# Editing a minibinder against an SCP2 sterol-binding domain

The target was an SCP2 sterol-binding domain-containing protein from Acidithiobacillus.

Target sequence: MERFLSIPWMEAYAAHCSADEALAAALKGFNASIEYGWLDTDYPNVYLTLVNGLPHGVTETLPKKAQLRVHASRETWMRIHQRELSGKKAFLTQQLQFRGSMLTLLKYMDPFNATFRRMGDIPANF

Starting binder: MSEEKKEELKEKMAEKEEEFKRIMKKLDKDYPDEAKERLRRRVKEEMKRELEELEEELEEEEEEE

Structure prediction before any mutation:
Amino acid sequence: MERFLSIPWMEAYAAHCSADEALAAALKGFNASIEYGWLDTDYPNVYLTLVNGLPHGVTETLPKKAQLRVHASRETWMRIHQRELSGKKAFLTQQLQFRGSMLTLLKYMDPFNATFRRMGDIPANF
Amino acid sequence: MSEEKKEELKEKMAEKEEEFKRIMKKLDKDYPDEAKERLRRRVKEEMKRELEELEEELEEEEEEE
């Protein structure tokens, strides 16, 4: 069992999401690196690069174009992983802190919310 | 070459305005009232910046003529 938002965890998570054909189709056209991080824990940020909605790499080193950034407390990430709190609701209540293009986030909100729900499919420790 | 670039910029501006309209409709339909105004304001500010950047590019192309 890997730590939530570790490189091996994120690699398993990204592969899991990309195997869902409907989700991959909904993310078609999306090109960015997404920073996933923590508000209250000393774990490193992890970066998932998507090219046309498909995973193109996971690093802990800041890529050239980390245009979207999401951060939450350990408790908030645990609630999202347990599906007690959706990613969309966490964003709307500001428990998930978002930095980046709001137009992009809102355009892809439904598939992003689905990817947050899929986090619970990949076992994690915190 | 300059005329083709100007038409491309005008098309990009029109596409951004249509995208903005779709997103604003989605906000009105699918989002709770307590978040709507905050999100609407953020979207308007971002759209304004993007359109201003395209308008500046268009002005530069027109000045070359």

None of these binders was made or assayed, so every structure and every effect on binding is a prediction.

## The helix start at target Ser101 to Leu103

Round 1 changed binder Arg38 to Tyr and Glu46 to Lys, both on the second helix, and was predicted to be very harmful. Arg38 had hydrogen-bonded to the backbone of target Leu92 and lain against Gln94. Glu46 had hydrogen-bonded to target Ser101 and the backbone of Met102 and Leu103. Exposed amides at the start of a helix welcome a carboxylate, and lysine probably could not serve them, but the variant had no reliable placement and either edit could have been responsible. The starting binder remained the template, meaning the best design so far.

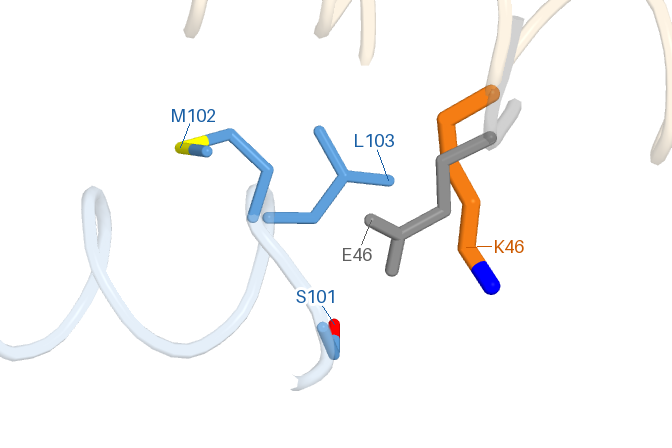
Glu46 to Lys beside target Ser101, Met102 and Leu103, with the old side chain gray, the new one orange and target residues blue. These views use one predicted model apiece and draw its polar contacts as dashes; a bond that most other predictions lack is treated as absent in the text.

In round 2, Val43 to Ala with Glu46 to Ser was predicted to bind more tightly. Val43 had packed against target Met102 and Leu103, whereas alanine only grazed these and Leu106. Serine kept the hydrogen bond to the Met102 backbone. Elsewhere, binder Glu19 reached target Lys107, Phe20 met Leu103 and Arg42 bonded to the Phe98 backbone, while Lys26 lost its bond to the Leu106 backbone. The smaller side chains may have let the helices settle closer to the target. Both entered the template.

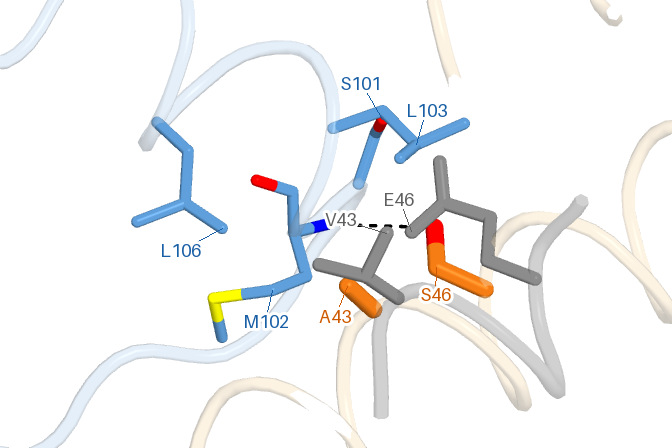
Glu46 to Ser and Val43 to Ala, with target Ser101, Met102, Leu103 and Leu106.

Round 3 tried Pro32 to Arg and Glu50 to Tyr, and predicted binding was much weaker. Pro32, in the loop between the binder's helices, had rested on target Leu92, and Glu50 in this template hydrogen-bonded to target Ser101. No convincing complex emerged. Losing the loop's rigid nonpolar contact, the carboxylate or both could explain that, and the edits were dropped.

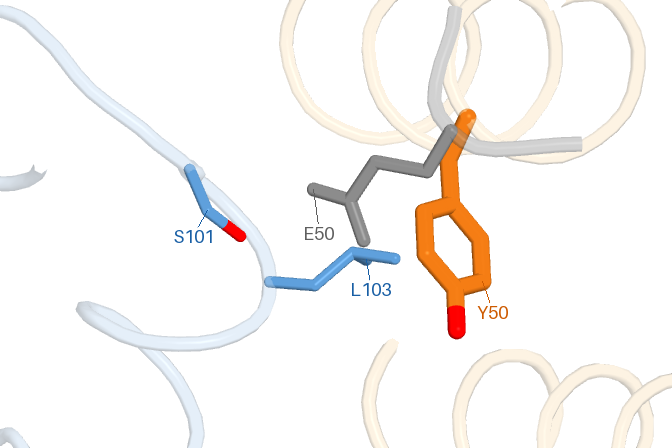
Glu50 to Tyr laid onto the earlier design's pose, near target Ser101 and Leu103.

Phe20 to Lys and Ser46 to Trp, in round 4, were predicted to be very harmful and were discarded. Phe20 on the first helix had covered target Leu103, and Ser46 had sat against Met102, bonded to its backbone. The variant could not be placed with confidence. Plausibly, lysine was a poor partner for the leucine and tryptophan was too bulky for the space serine had occupied.

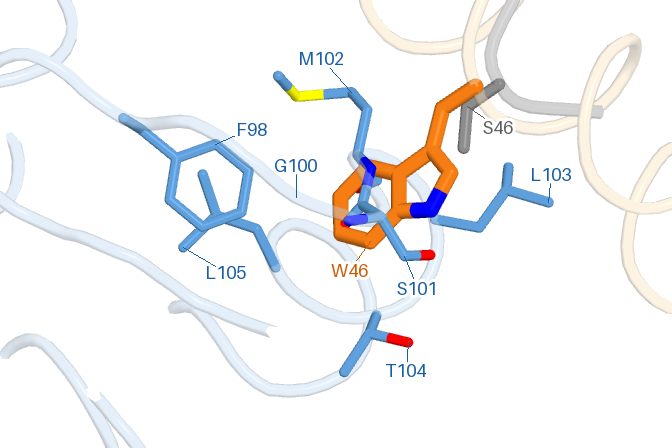
Ser46 to Trp laid onto the earlier design's pose, with target Phe98 and Gly100 through Leu105.

## The outer surface and the rim at target Lys107

Round 5 made Glu15 to Asp and Arg22 to Glu, which were predicted to be harmless. Neither first-helix position held a lasting contact with the target before or after, which probably explains why even a charge reversal passed unnoticed. The template was unchanged.

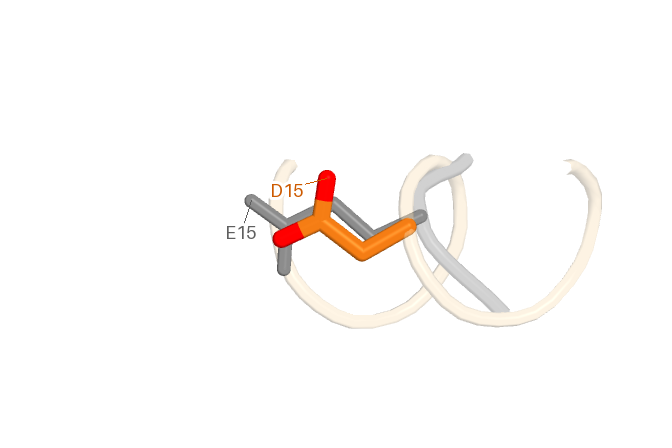
Glu15 to Asp, with no target residue near enough to draw.

With Glu19 to Asn and Glu50 to Lys, the round 6 binder was predicted to bind far more weakly. Glu19 had lain along target Lys107 and formed a salt bridge with it, while Glu50 had bonded to Ser101. The variant found no dependable pose and was set aside. Asparagine may have been too short and polar to lie along the lysine, and Lys50 could not accept a hydrogen bond as glutamate can.

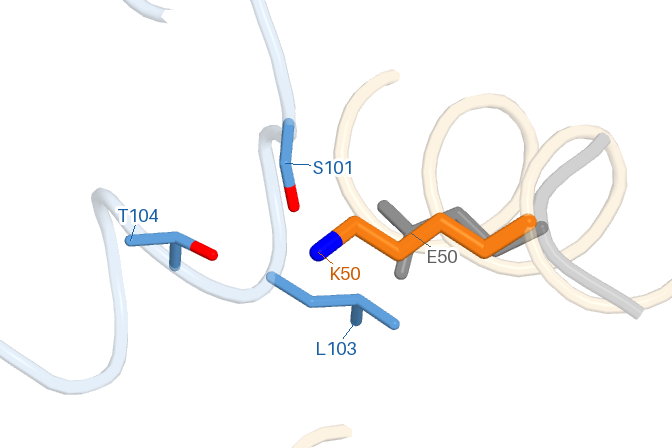
Glu50 to Lys laid onto the earlier design's pose, near target Ser101, Leu103 and Thr104.

Round 7 combined Leu9 to Ile on the first helix with Arg40 to Lys on the second, and was predicted to be helpful. Neither position touched the target consistently in either form. Binder Phe20 actually lost its packing on target Leu103, as did Tyr31 on Leu106, so the contacts did not explain the gain. Both edits were carried forward.

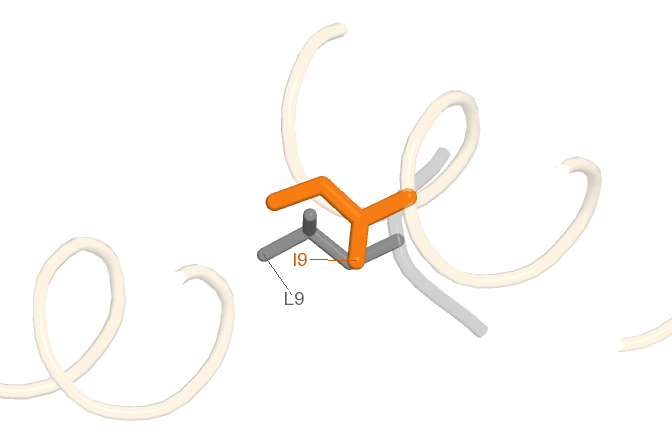
Leu9 to Ile, with no target residue close enough to show.

For round 8, the edits were Glu19 to Tyr, Asp30 to Glu and Tyr31 to Asp, and the predicted effect was very harmful. Glu19 had paired with target Lys107, Asp30 had only brushed Lys88, and Tyr31 in the binder's loop had packed against Lys88 and Leu92. The modelled complex became uncertain. Trading that ring for a short acid probably stripped cover from Leu92, though the other edits may have contributed. None was kept.

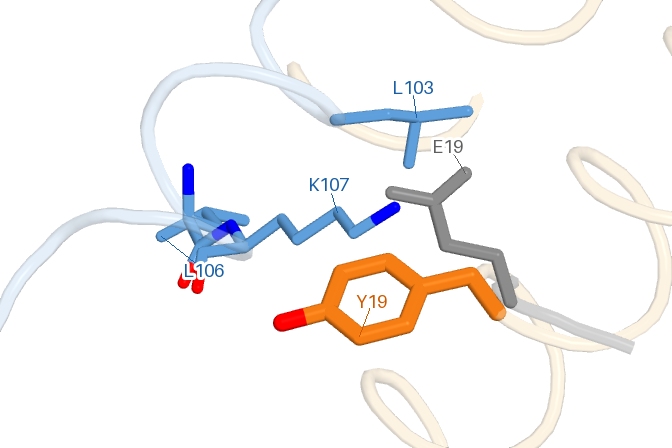
Glu19 to Tyr, with target Leu103, Leu106 and Lys107.

Round 9, Tyr31 to Met with Ser46 to Met, also gave much weaker predicted binding and left the template as it was. No trustworthy pose was found. Methionine may have been a poor substitute for the flat ring against target Lys88 and Leu92. At position 46 it lacked the oxygen through which both glutamate and serine could bond to the Met102 backbone.

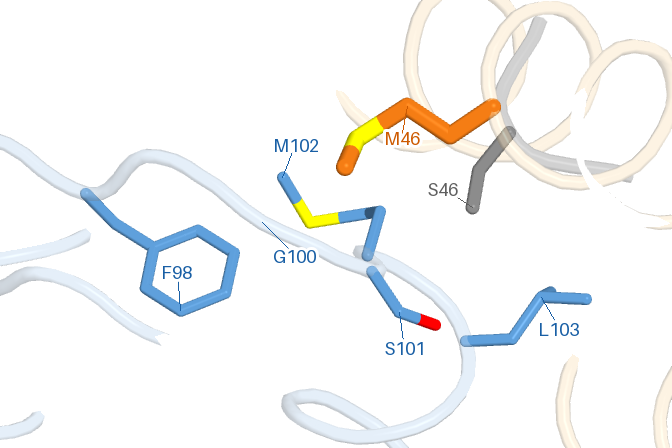
Ser46 to Met laid onto the earlier design's pose, with target Phe98 and Gly100 through Leu103.

In round 10, Glu19 to Leu and Glu55 to Arg were predicted to tighten binding. Leucine gave up the salt bridge but still packed on target Lys107, presumably along its hydrocarbon stem. Position 55, on the second helix, stayed clear of the target, and binder Lys26 lost a salt bridge to target Asp110. Neither bridge was therefore essential in the model, although the gain could not be assigned to leucine alone. The pair joined the template.

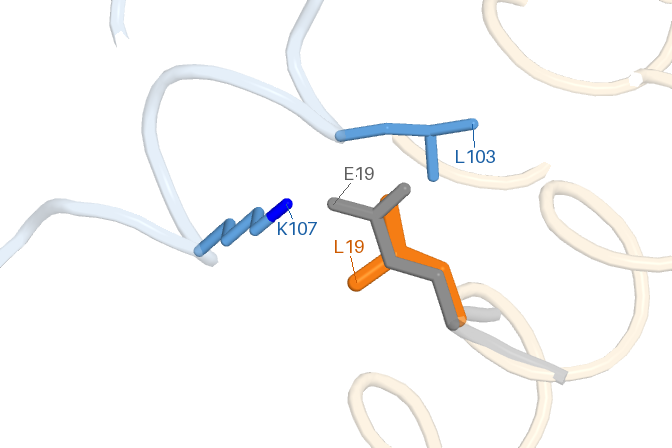
Glu19 to Leu, with target Leu103 and Lys107.

## The polar contacts at target Ser101 and the Leu92 backbone

Round 11 paired Lys26 to Glu with Glu50 to Tyr and was predicted to be harmful. Lys26 had made only glancing contact with target Leu106 and Asp110, and glutamate, perhaps repelled by Asp110, made no steady contact. Tyr50 lost the hydrogen bond to Ser101. Binder Ser46 switched its bond from the Met102 backbone to Ser101 and touched Leu103, while Tyr31 regained Leu106. These shifts apparently did not make up the loss, and the template stood.

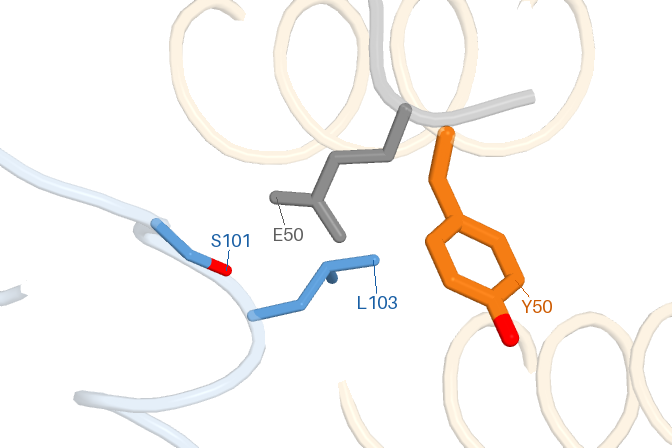
Glu50 to Tyr, with target Ser101 and Leu103.

Arg38 to Leu and Glu50 to Leu followed in round 12, and the binder was predicted to bind far more weakly. Leu38 lost the bond to the target Leu92 backbone and scarcely reached Gln94. Leu50 lost the bond to Ser101 and just skimmed Leu103. Binder Arg42 also let go of the Phe98 backbone and Lys16 left Leu103, although Lys26 recovered its bridge to Asp110 and Leu39 met Leu92. Nonpolar side chains seemed unable to replace the hydrogen bonds, and neither was retained.

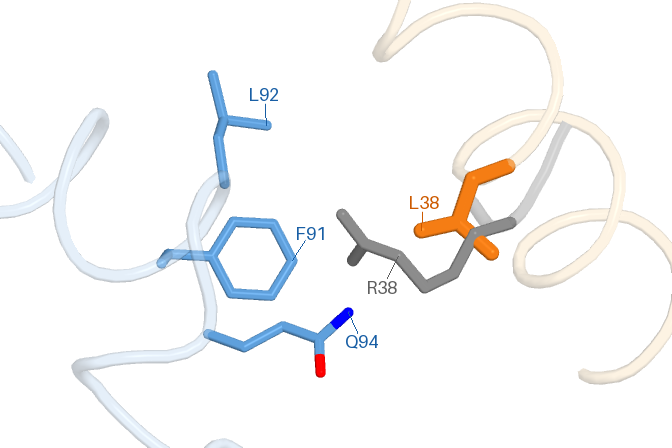
Arg38 to Leu, with target Phe91, Leu92 and Gln94.

## The nonpolar face at target Leu92, Leu103 and Leu106

Round 13 introduced Glu11 to Gln and Lys16 to Thr on the first helix, a pair predicted to be harmless. Position 11 stayed out of contact, and threonine barely reached target Leu103, where the longer lysine had packed. Binder Leu19 and Phe20 moved onto Leu103 as Met47 came off it, and Lys26 bonded to the Leu106 backbone. The exchanges may simply have balanced, and the template was kept.

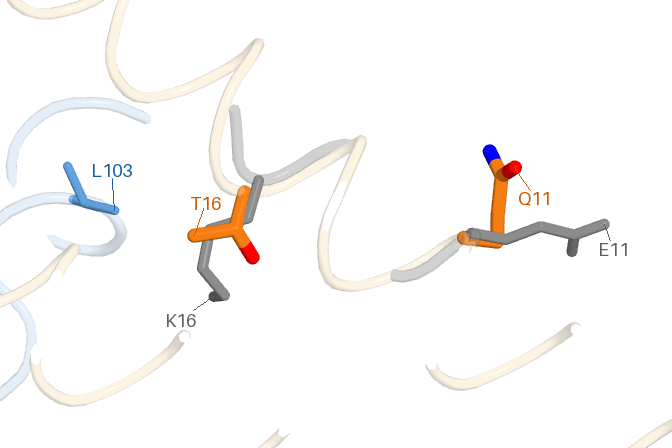
Lys16 to Thr and Glu11 to Gln, with target Leu103.

Asp30 to Glu and Ala43 to Ser made no appreciable difference to predicted binding in round 14. Position 30 had no steady target contact with either acid. Ser43 grazed target Met102, Leu103 and Leu106 just as alanine had, and binder Leu19 gained contact with Leu103. There was apparently room for a hydroxyl at position 43, but the edits were not adopted.

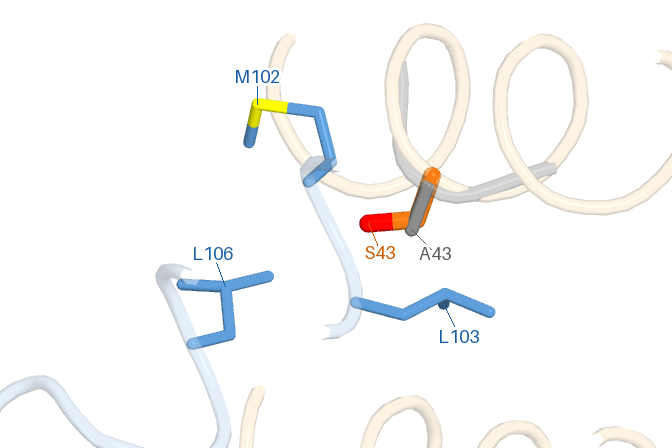
Ala43 to Ser, with target Met102, Leu103 and Leu106.

Round 15 changed Ile23 to Gln and Leu27 to Ala, which was predicted to be very harmful. On the first helix, Ile23 had spanned target Leu103 and Leu106, and Leu27 had packed on Leu106. Glutamine kept only Leu106, and alanine fell short of the target. Binder Lys16 also left Leu103. New packing by Leu19 and Phe20 on Leu103, and by Leu39 on Leu92, did not compensate, suggesting that nonpolar bulk mattered most at the centre of this face. The edits were rejected.

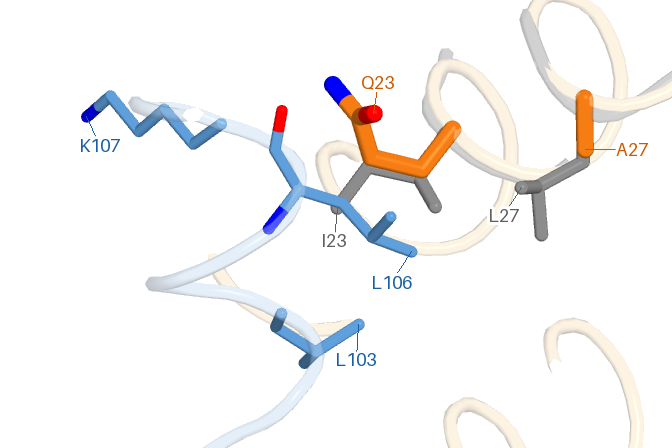
Ile23 to Gln and Leu27 to Ala, with target Leu103, Leu106 and Lys107.

In round 16, Asp33 to Glu, Ala35 to Phe and Ala43 to Ser together were predicted to be helpful. Near the start of the second helix, Phe35 packed on target Leu92, which alanine had hardly reached. Glu33 stayed out of contact, and Ser43 kept alanine's light touches. Binder Leu39 also gained Leu92, while Leu19 and Phe20 gained Leu103. Those three contacts had also appeared in round 15, so the new ring was the likeliest contributor, though it was never tried alone. All three edits were kept.

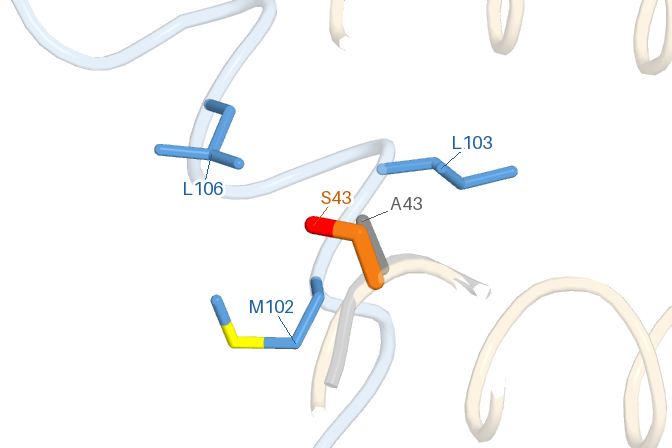
Ala43 to Ser, shown with target Met102, Leu103 and Leu106.

## What the target wants from a binder

The round 16 design was the best overall, with a confidently modelled interface and far tighter predicted binding than the start. It carried Ile9, Leu19, Glu33, Phe35, Lys40, Ser43, Ser46 and Arg55.

Final binder: MSEEKKEEIKEKMAEKEELFKRIMKKLDKDYPEEFKERLKRRSKESMKRELEELREELEEEEEEE

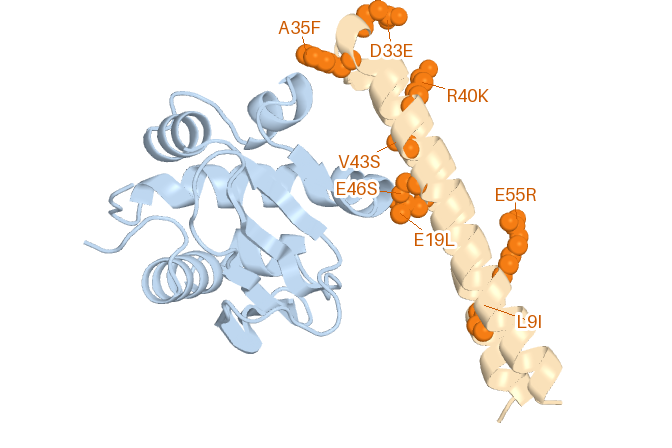
The whole final complex, with the target pale blue, the binder pale orange and side chains that differ from the start as orange spheres.

The predictions favored nonpolar cover over the target's exposed leucines. Binder Ile23 and Leu27 covered Leu103 and Leu106, with Lys16, Leu19, Phe20 and Met47 around Leu103, and Leu19 also lay along Lys107. Binder Tyr31, Phe35 and Leu39 gathered around target Leu92, with Tyr31 reaching Lys88 and Leu39 reaching Phe91.

Along the second helix, they favored hydrogen bonds: binder Arg38 and Arg42 to the backbone of target Leu92 and Phe98, a small Ser46 to the Met102 backbone, and Glu50 to Ser101. Position 43 did well with alanine or serine.

The changes to avoid were lysine, tryptophan or methionine at 46, any loss of Arg38, Glu50 or the Tyr31 ring, and smaller or polar replacements on the central nonpolar face. Every round changed several residues at once, so these preferences remain inferences, best supported at 46 and 50, where several different replacements pointed the same way.